# Mutations in a minibinder against a putative 3-methyladenine DNA glycosylase

The target was a putative 3-methyladenine DNA glycosylase from Bacteroidota, possibly one domain of the full protein.

Target sequence: MKLKPSFYQEFDALAAAQHLLGKVLVAQDDDGRSAGIIAETEAYMGRGDRASHAYGGKRTQRNASMYRNGGIAYVYLCYGIHHLFNVVVREIDEPQAVLIRAVIPRDGVARMNTRRNGRSTTNGPGTLTQALGITTADNGTDLNGQRIWIEDRGIWIPDEAVTTGPRIGVEYAGSDALLPYRFRFAPSHLQGK

Starting binder sequence: MSERELERWDRRLSPYEGVSPESREAVELFRRFAERYPGRAKLIKQAAKNVLAFLEEEARKRQ

Predicted starting complex, target first:
Amino acid sequence: MKLKPSFYQEFDALAAAQHLLGKVLVAQDDDGRSAGIIAETEAYMGRGDRASHAYGGKRTQRNASMYRNGGIAYVYLCYGIHHLFNVVVREIDEPQAVLIRAVIPRDGVARMNTRRNGRSTTNGPGTLTQALGITTADNGTDLNGQRIWIEDRGIWIPDEAVTTGPRIGVEYAGSDALLPYRFRFAPSHLQGK
Amino acid sequence: MSERELERWDRRLSPYEGVSPESREAVELFRRFAERYPGRAKLIKQAAKNVLAFLEEEARKRQ
């Protein structure tokens, strides 16, 4: 079942990052449907978070999607080669987002492997977007629409299976890099998927 | 997290404040995080563990 629009407004990024584990990220394009189970997320808490693009209330053409109402995609290009897919949450002018860092392939696996040049790994934020065919053209996409959305398929991740730790690659954020804003589970917790 | 658990963590972390400016900032980060999110006990504990690991490494570098 597709997540209701209210999901993206009722939770801050810390709660949303945890609730998104086990949900299914779906992308539909002319080639067909691809989907993966969300296995790793990071929370970006907006204005007060030195790791966020919106730290200090910074507002640019690049990060404008973060300031829109929750339930849209914020997609940007990192290092000139990696598309990073973020779920915007909260209400308008609350620039919080959840970065999706890993998925476990579920629908359209052959298509995803082809996009990955024969590789099956989607345990990195750039590899999962490549597999799902997500690019900066998708920035601002309504996650309540038919291009990219998130589904609850009844996949249960027990609390003890969730590992919490620091975010990856945010050393520039000073002490904020220590905050426990990354959440993940190992694929082995999905035995019999 | 109970006030007693927070006091225990603070006593565990605060001796490191003099080790470096980075260590002082990390201890203050824990205090601000616990104050800001008082109902999120699991995350407060994880923040304390992250900060402690950082502080121990900072102290080791200065031996």

The target site combined a helix bearing Leu14, strand residues including Thr164, Tyr181 and Phe183, and a helix and loop running from Ser175 to Pro180. It was largely nonpolar, with charged residues such as Asp12 nearby. The 63-residue binder met it with its second and third helices and the loop between them.

All structures and binding outcomes described here were computational estimates, and none was measured. Each mutant was compared with the template, meaning the best design up to that point.

## L43F

L43F was predicted to be very harmful. In the template, Leu43 of the third helix rested against the target's Leu14, Pro180 and Phe183. The mutant could not be placed reliably on the target, so its contacts were unknown. Phenylalanine is also hydrophobic, but its rigid ring may have been too bulky for this space.

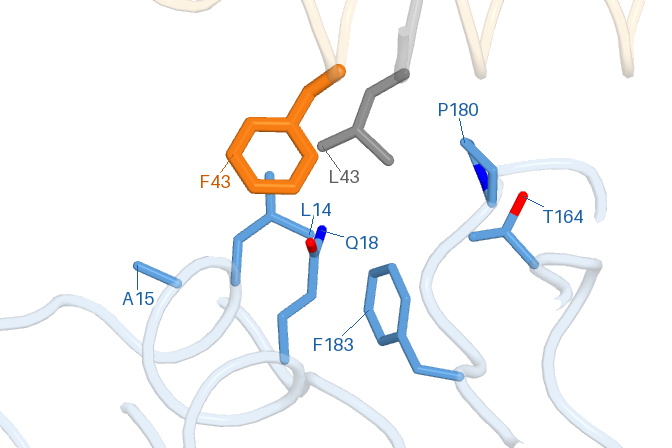
L43F beside target Leu14, Pro180 and Phe183, with the old side chain in gray, the new one in orange and target residues in blue. Here and below, any dashes link polar atoms that lie close in one sampled model; the text follows the consensus of the predictions, so the two can differ.

## L43S

The calculation strongly disfavored L43S, which also yielded no trustworthy binding arrangement. Small, polar serine probably could not cover the nonpolar surface that leucine had covered. Together, the two mutants suggested that position 43 needed both hydrophobicity and a suitable shape.

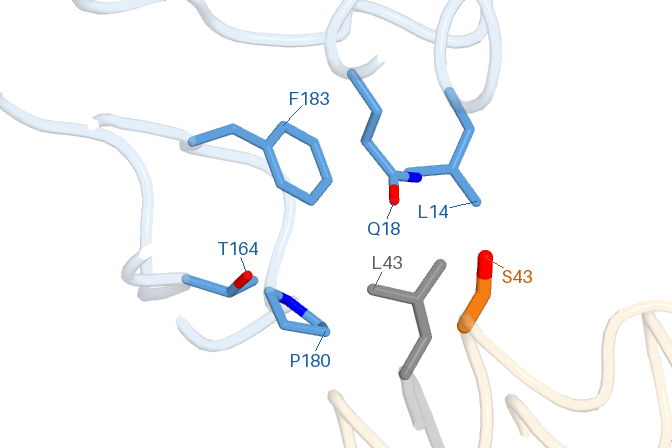
L43S with target Leu14, Pro180 and Phe183.

## R4E

R4E was computed to be favorable and became the template. Position 4 lay in the first helix, and neither residue made a lasting contact with the target, so contacts did not explain the gain. Glutamate often stabilizes the beginning of a helix, which offered one possible reason.

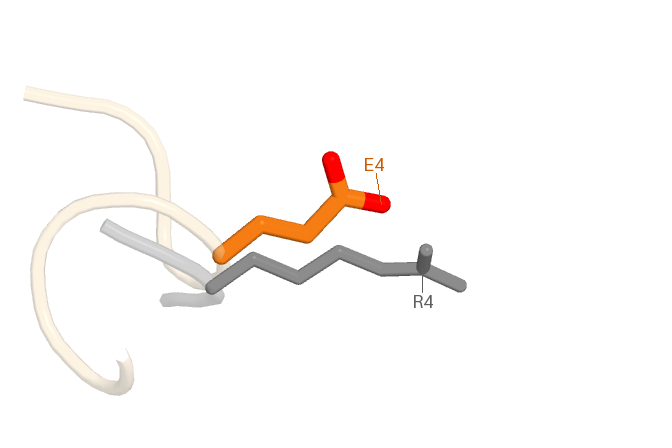
R4E, with no target residue close enough to be drawn.

## A26K

The A26K mutant was expected to be a much weaker binder. Ala26, in the second helix, had only grazed the target's Leu178. Lysine lay against Leu178 and Ser175 and formed a hydrogen bond with the latter, while binder Glu25 lost its salt bridge to target Arg50. The added contacts may not have repaid the cost of fitting a long, charged side chain beside a leucine.

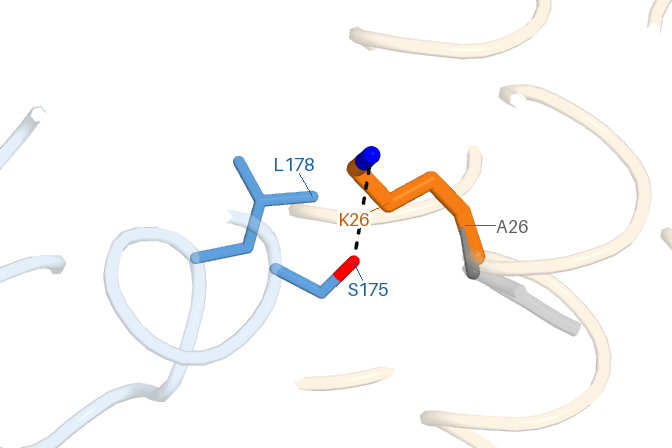
A26K with target Ser175 and Leu178.

## L29A

The calculation favored L29A, and it was carried forward. Leu29, in the second helix, had touched the target's Ser175, Leu178 and Leu179, whereas alanine reached only Ser175. Binder Glu25 lost its salt bridge to target Arg50, along with its hydrogen bond and packing with Ser175. In exchange, binder Phe33 reached target Leu14, and binder Val51 reached target Leu178. The smaller side chain seemed to let the helices settle into a better nonpolar fit.

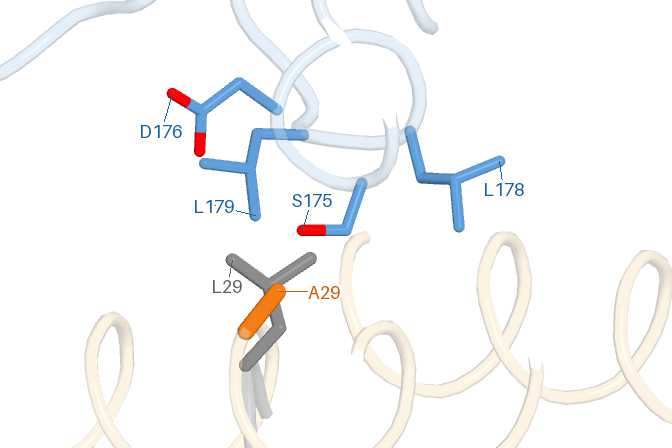
L29A with target Ser175, Leu178 and Leu179.

## V19Q

V19Q was predicted to be harmless, but no improvement, and the template stayed as it was. Neither valine nor the more polar glutamine engaged the target steadily from this position in the first helix.

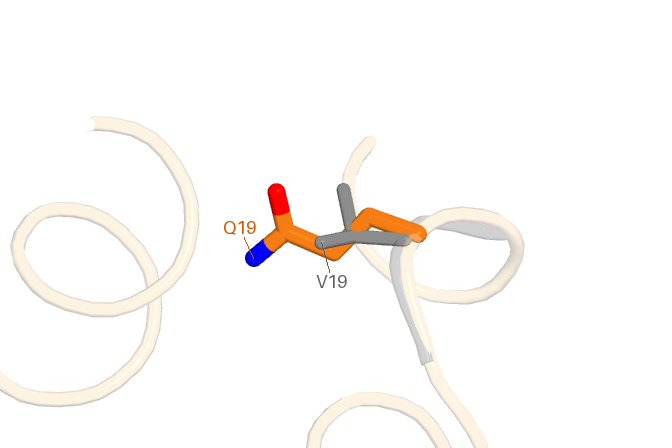
V19Q, with no target residue within drawing range.

## E25M

E25M was computed to be highly unfavorable. By this stage Glu25, in the second helix, merely brushed the target's Ser175, and methionine did the same, so contacts left the result unexplained. Losing a charge, or exposing a hydrophobic side chain at the edge of the interface, may have mattered.

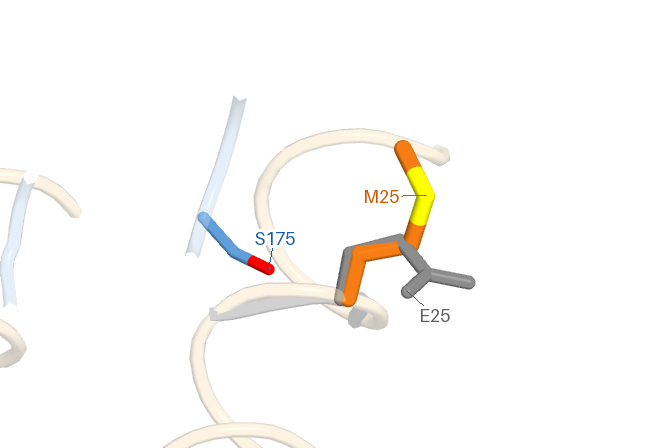
E25M with target Ser175.

## A53K

The calculation was indifferent to A53K, which was not retained. Although position 53 belonged to the third helix, neither alanine nor lysine made a persistent target contact, which probably left room for the longer side chain.

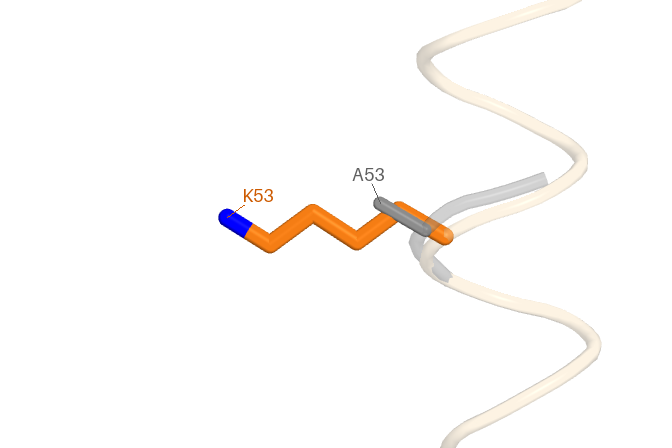
A53K, with no target residue near enough to show.

## Y37M

A much weaker binder was expected from Y37M. Tyr37, in the loop between the contacting helices, had lain against the target's Leu14 and Met45. Methionine kept only Leu14, and binder Phe33 also lost touch with that residue. The broad aromatic ring apparently covered this patch, and perhaps supported its neighbor, better than a flexible chain could.

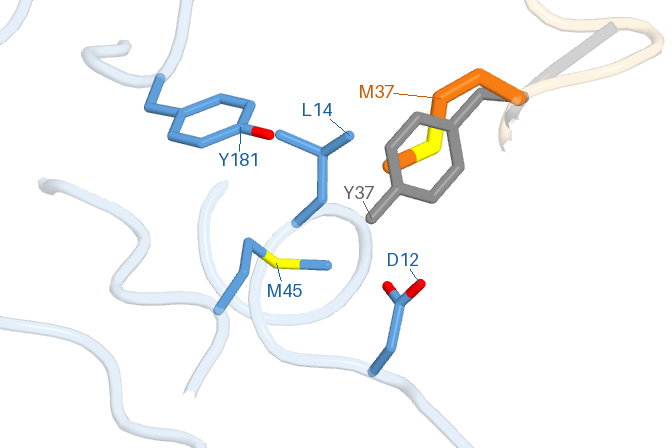
Y37M with target Asp12, Leu14, Met45 and Tyr181.

## E7R

E7R was predicted to be helpful and joined R4E and L29A in the template. Neither residue at this first-helix position had a steady target contact. The charge reversal might have acted within the binder, where Arg7 sat about one turn from Glu4, but the interface offered no explanation.

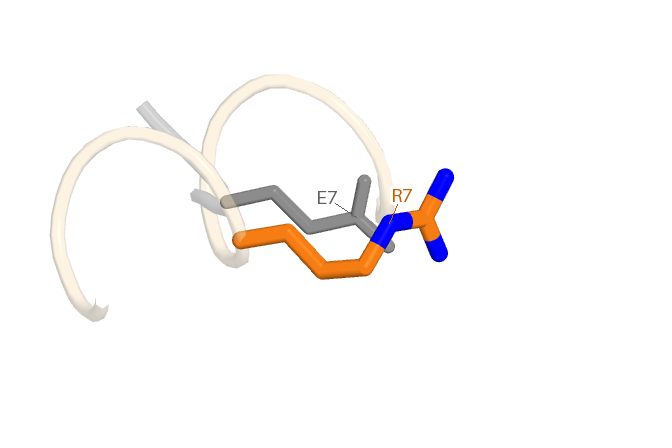
E7R, with no target residue close enough to appear.

## A29L

The reversion A29L was disfavored by the calculation. Leucine again extended beyond the target's Ser175 to Leu178 and Leu179. Binder Glu25 recovered its hydrogen bond and packing with Ser175, and binder Asn50 touched target Pro166, but binder Val51 lost target Leu178. This agreed with L29A: the richer contacts around leucine seemed to come at the expense of the third helix's fit against Leu178.

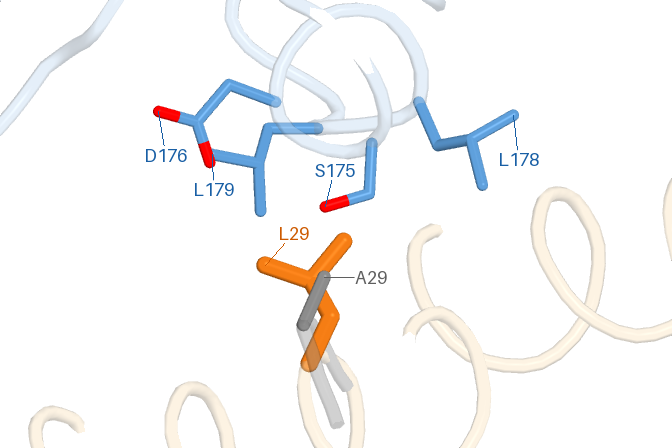
A29L with target Ser175, Leu178 and Leu179.

## A53K with Arg7 present

On the template that now carried Arg7, A53K was again computed to be neutral and was not kept. As before, neither side chain held a contact with the target.

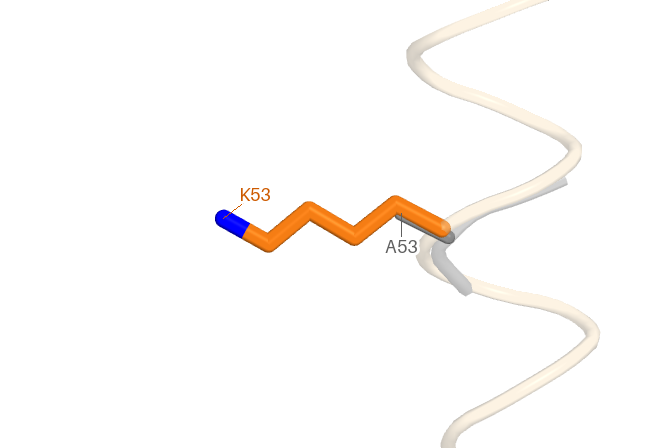
A53K, with no target residue in drawing range.

## F33Y

The calculation strongly disfavored F33Y. Phe33, in the second helix, had nestled among the target's Leu14, Leu179, Pro180 and Tyr181, and tyrosine kept all but Leu14. Binder Ala29 gained target Leu179, binder Leu43 exchanged target Pro180 for Thr164, and binder Val51 lost target Leu178. The added hydroxyl probably suited this nonpolar pocket poorly and shifted the surrounding packing.

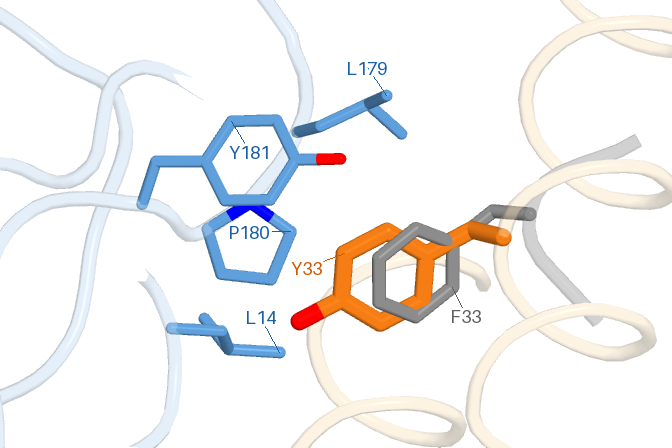
F33Y with target Leu14, Leu179, Pro180 and Tyr181.

## F33W

F33W was predicted to be severely harmful. Tryptophan retained the target's Leu179, touched Ser175 and formed a hydrogen bond with Asp176, but gave up Leu14, Pro180 and Tyr181. Binder Ala29 and Val51 also lost target Ser175 and Leu178, respectively. Like tyrosine, this larger ring with a polar group seemed unable to sit where phenylalanine had.

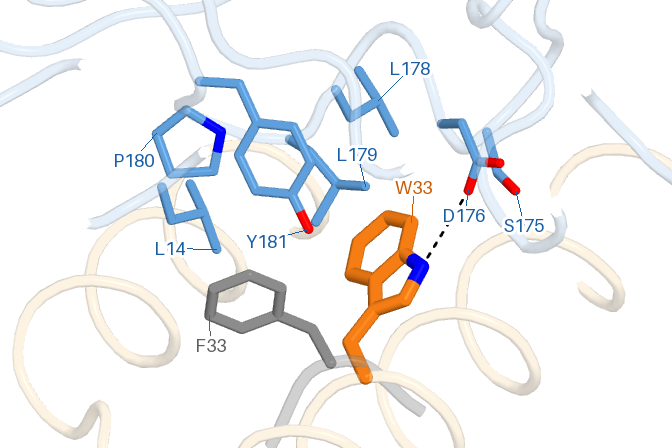
F33W with target Leu14, Ser175, Asp176, Leu179, Pro180 and Tyr181.

## E58Q

E58Q left the predicted binding essentially unchanged and was not adopted. Neither residue, late in the third helix, made a stable target contact, and the charge there appeared dispensable.

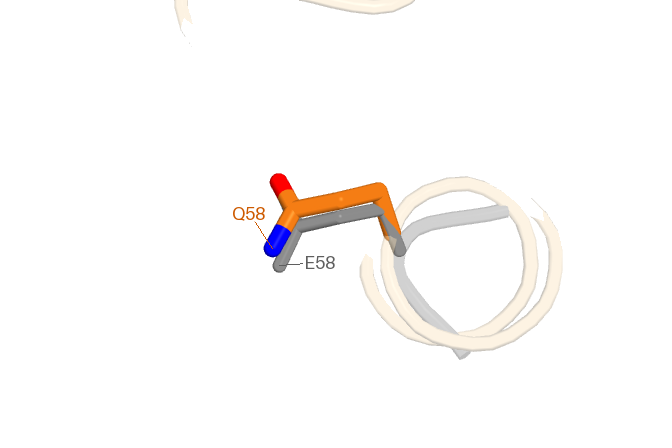
E58Q, with no target residue near enough to be drawn.

## The final design

The best design carried R4E, E7R and L29A. It was expected to be a much stronger binder than the starting design, and its interface was modelled with confidence.

Final binder sequence: MSEEELRRWDRRLSPYEGVSPESREAVEAFRRFAERYPGRAKLIKQAAKNVLAFLEEEARKRQ

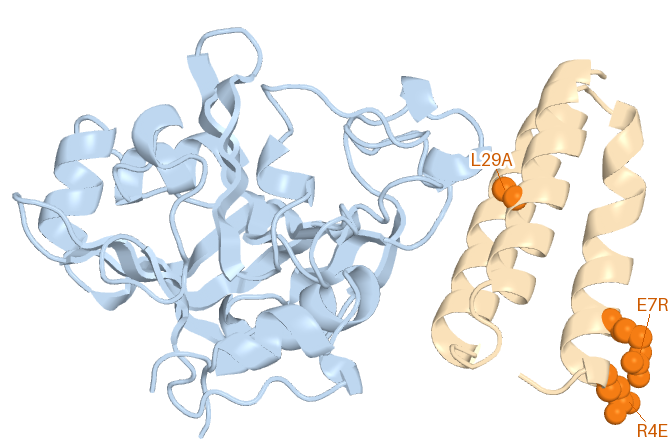
The final complex, with the target in pale blue, the binder in pale orange and side chains that differ from the start as orange spheres.

## What the predictions favored

The predictions favored a closely fitted hydrophobic center. On the binder, this meant phenylalanine at 33 against target Leu14 and Leu179 through Tyr181, leucine at 43 against Leu14, Pro180 and Phe183, and tyrosine at 37 over Leu14 and Met45. Small alanine was preferred at 29, apparently letting binder Val51 join Phe54 on target Leu178.

Other contacts in the final model were not tested by mutation. Binder Arg40 and Lys42 formed salt bridges with target Asp12 and Asp159, respectively. Binder Gln46 and Ala47 touched target Pro180, and binder Asn50 formed a hydrogen bond with the backbone of target Leu178. Away from the interface, binder Glu4 and Arg7 were favored for uncertain reasons, while positions 19, 53 and 58 tolerated the mutations tried.

The calculations argued against larger rings at binder position 33, phenylalanine or serine at 43, methionine at 25 or 37, and lysine at 26. Extra hydrogen bonds to target Ser175 or Asp176 did not rescue any mutant, and preserving the nonpolar fit appeared to matter more.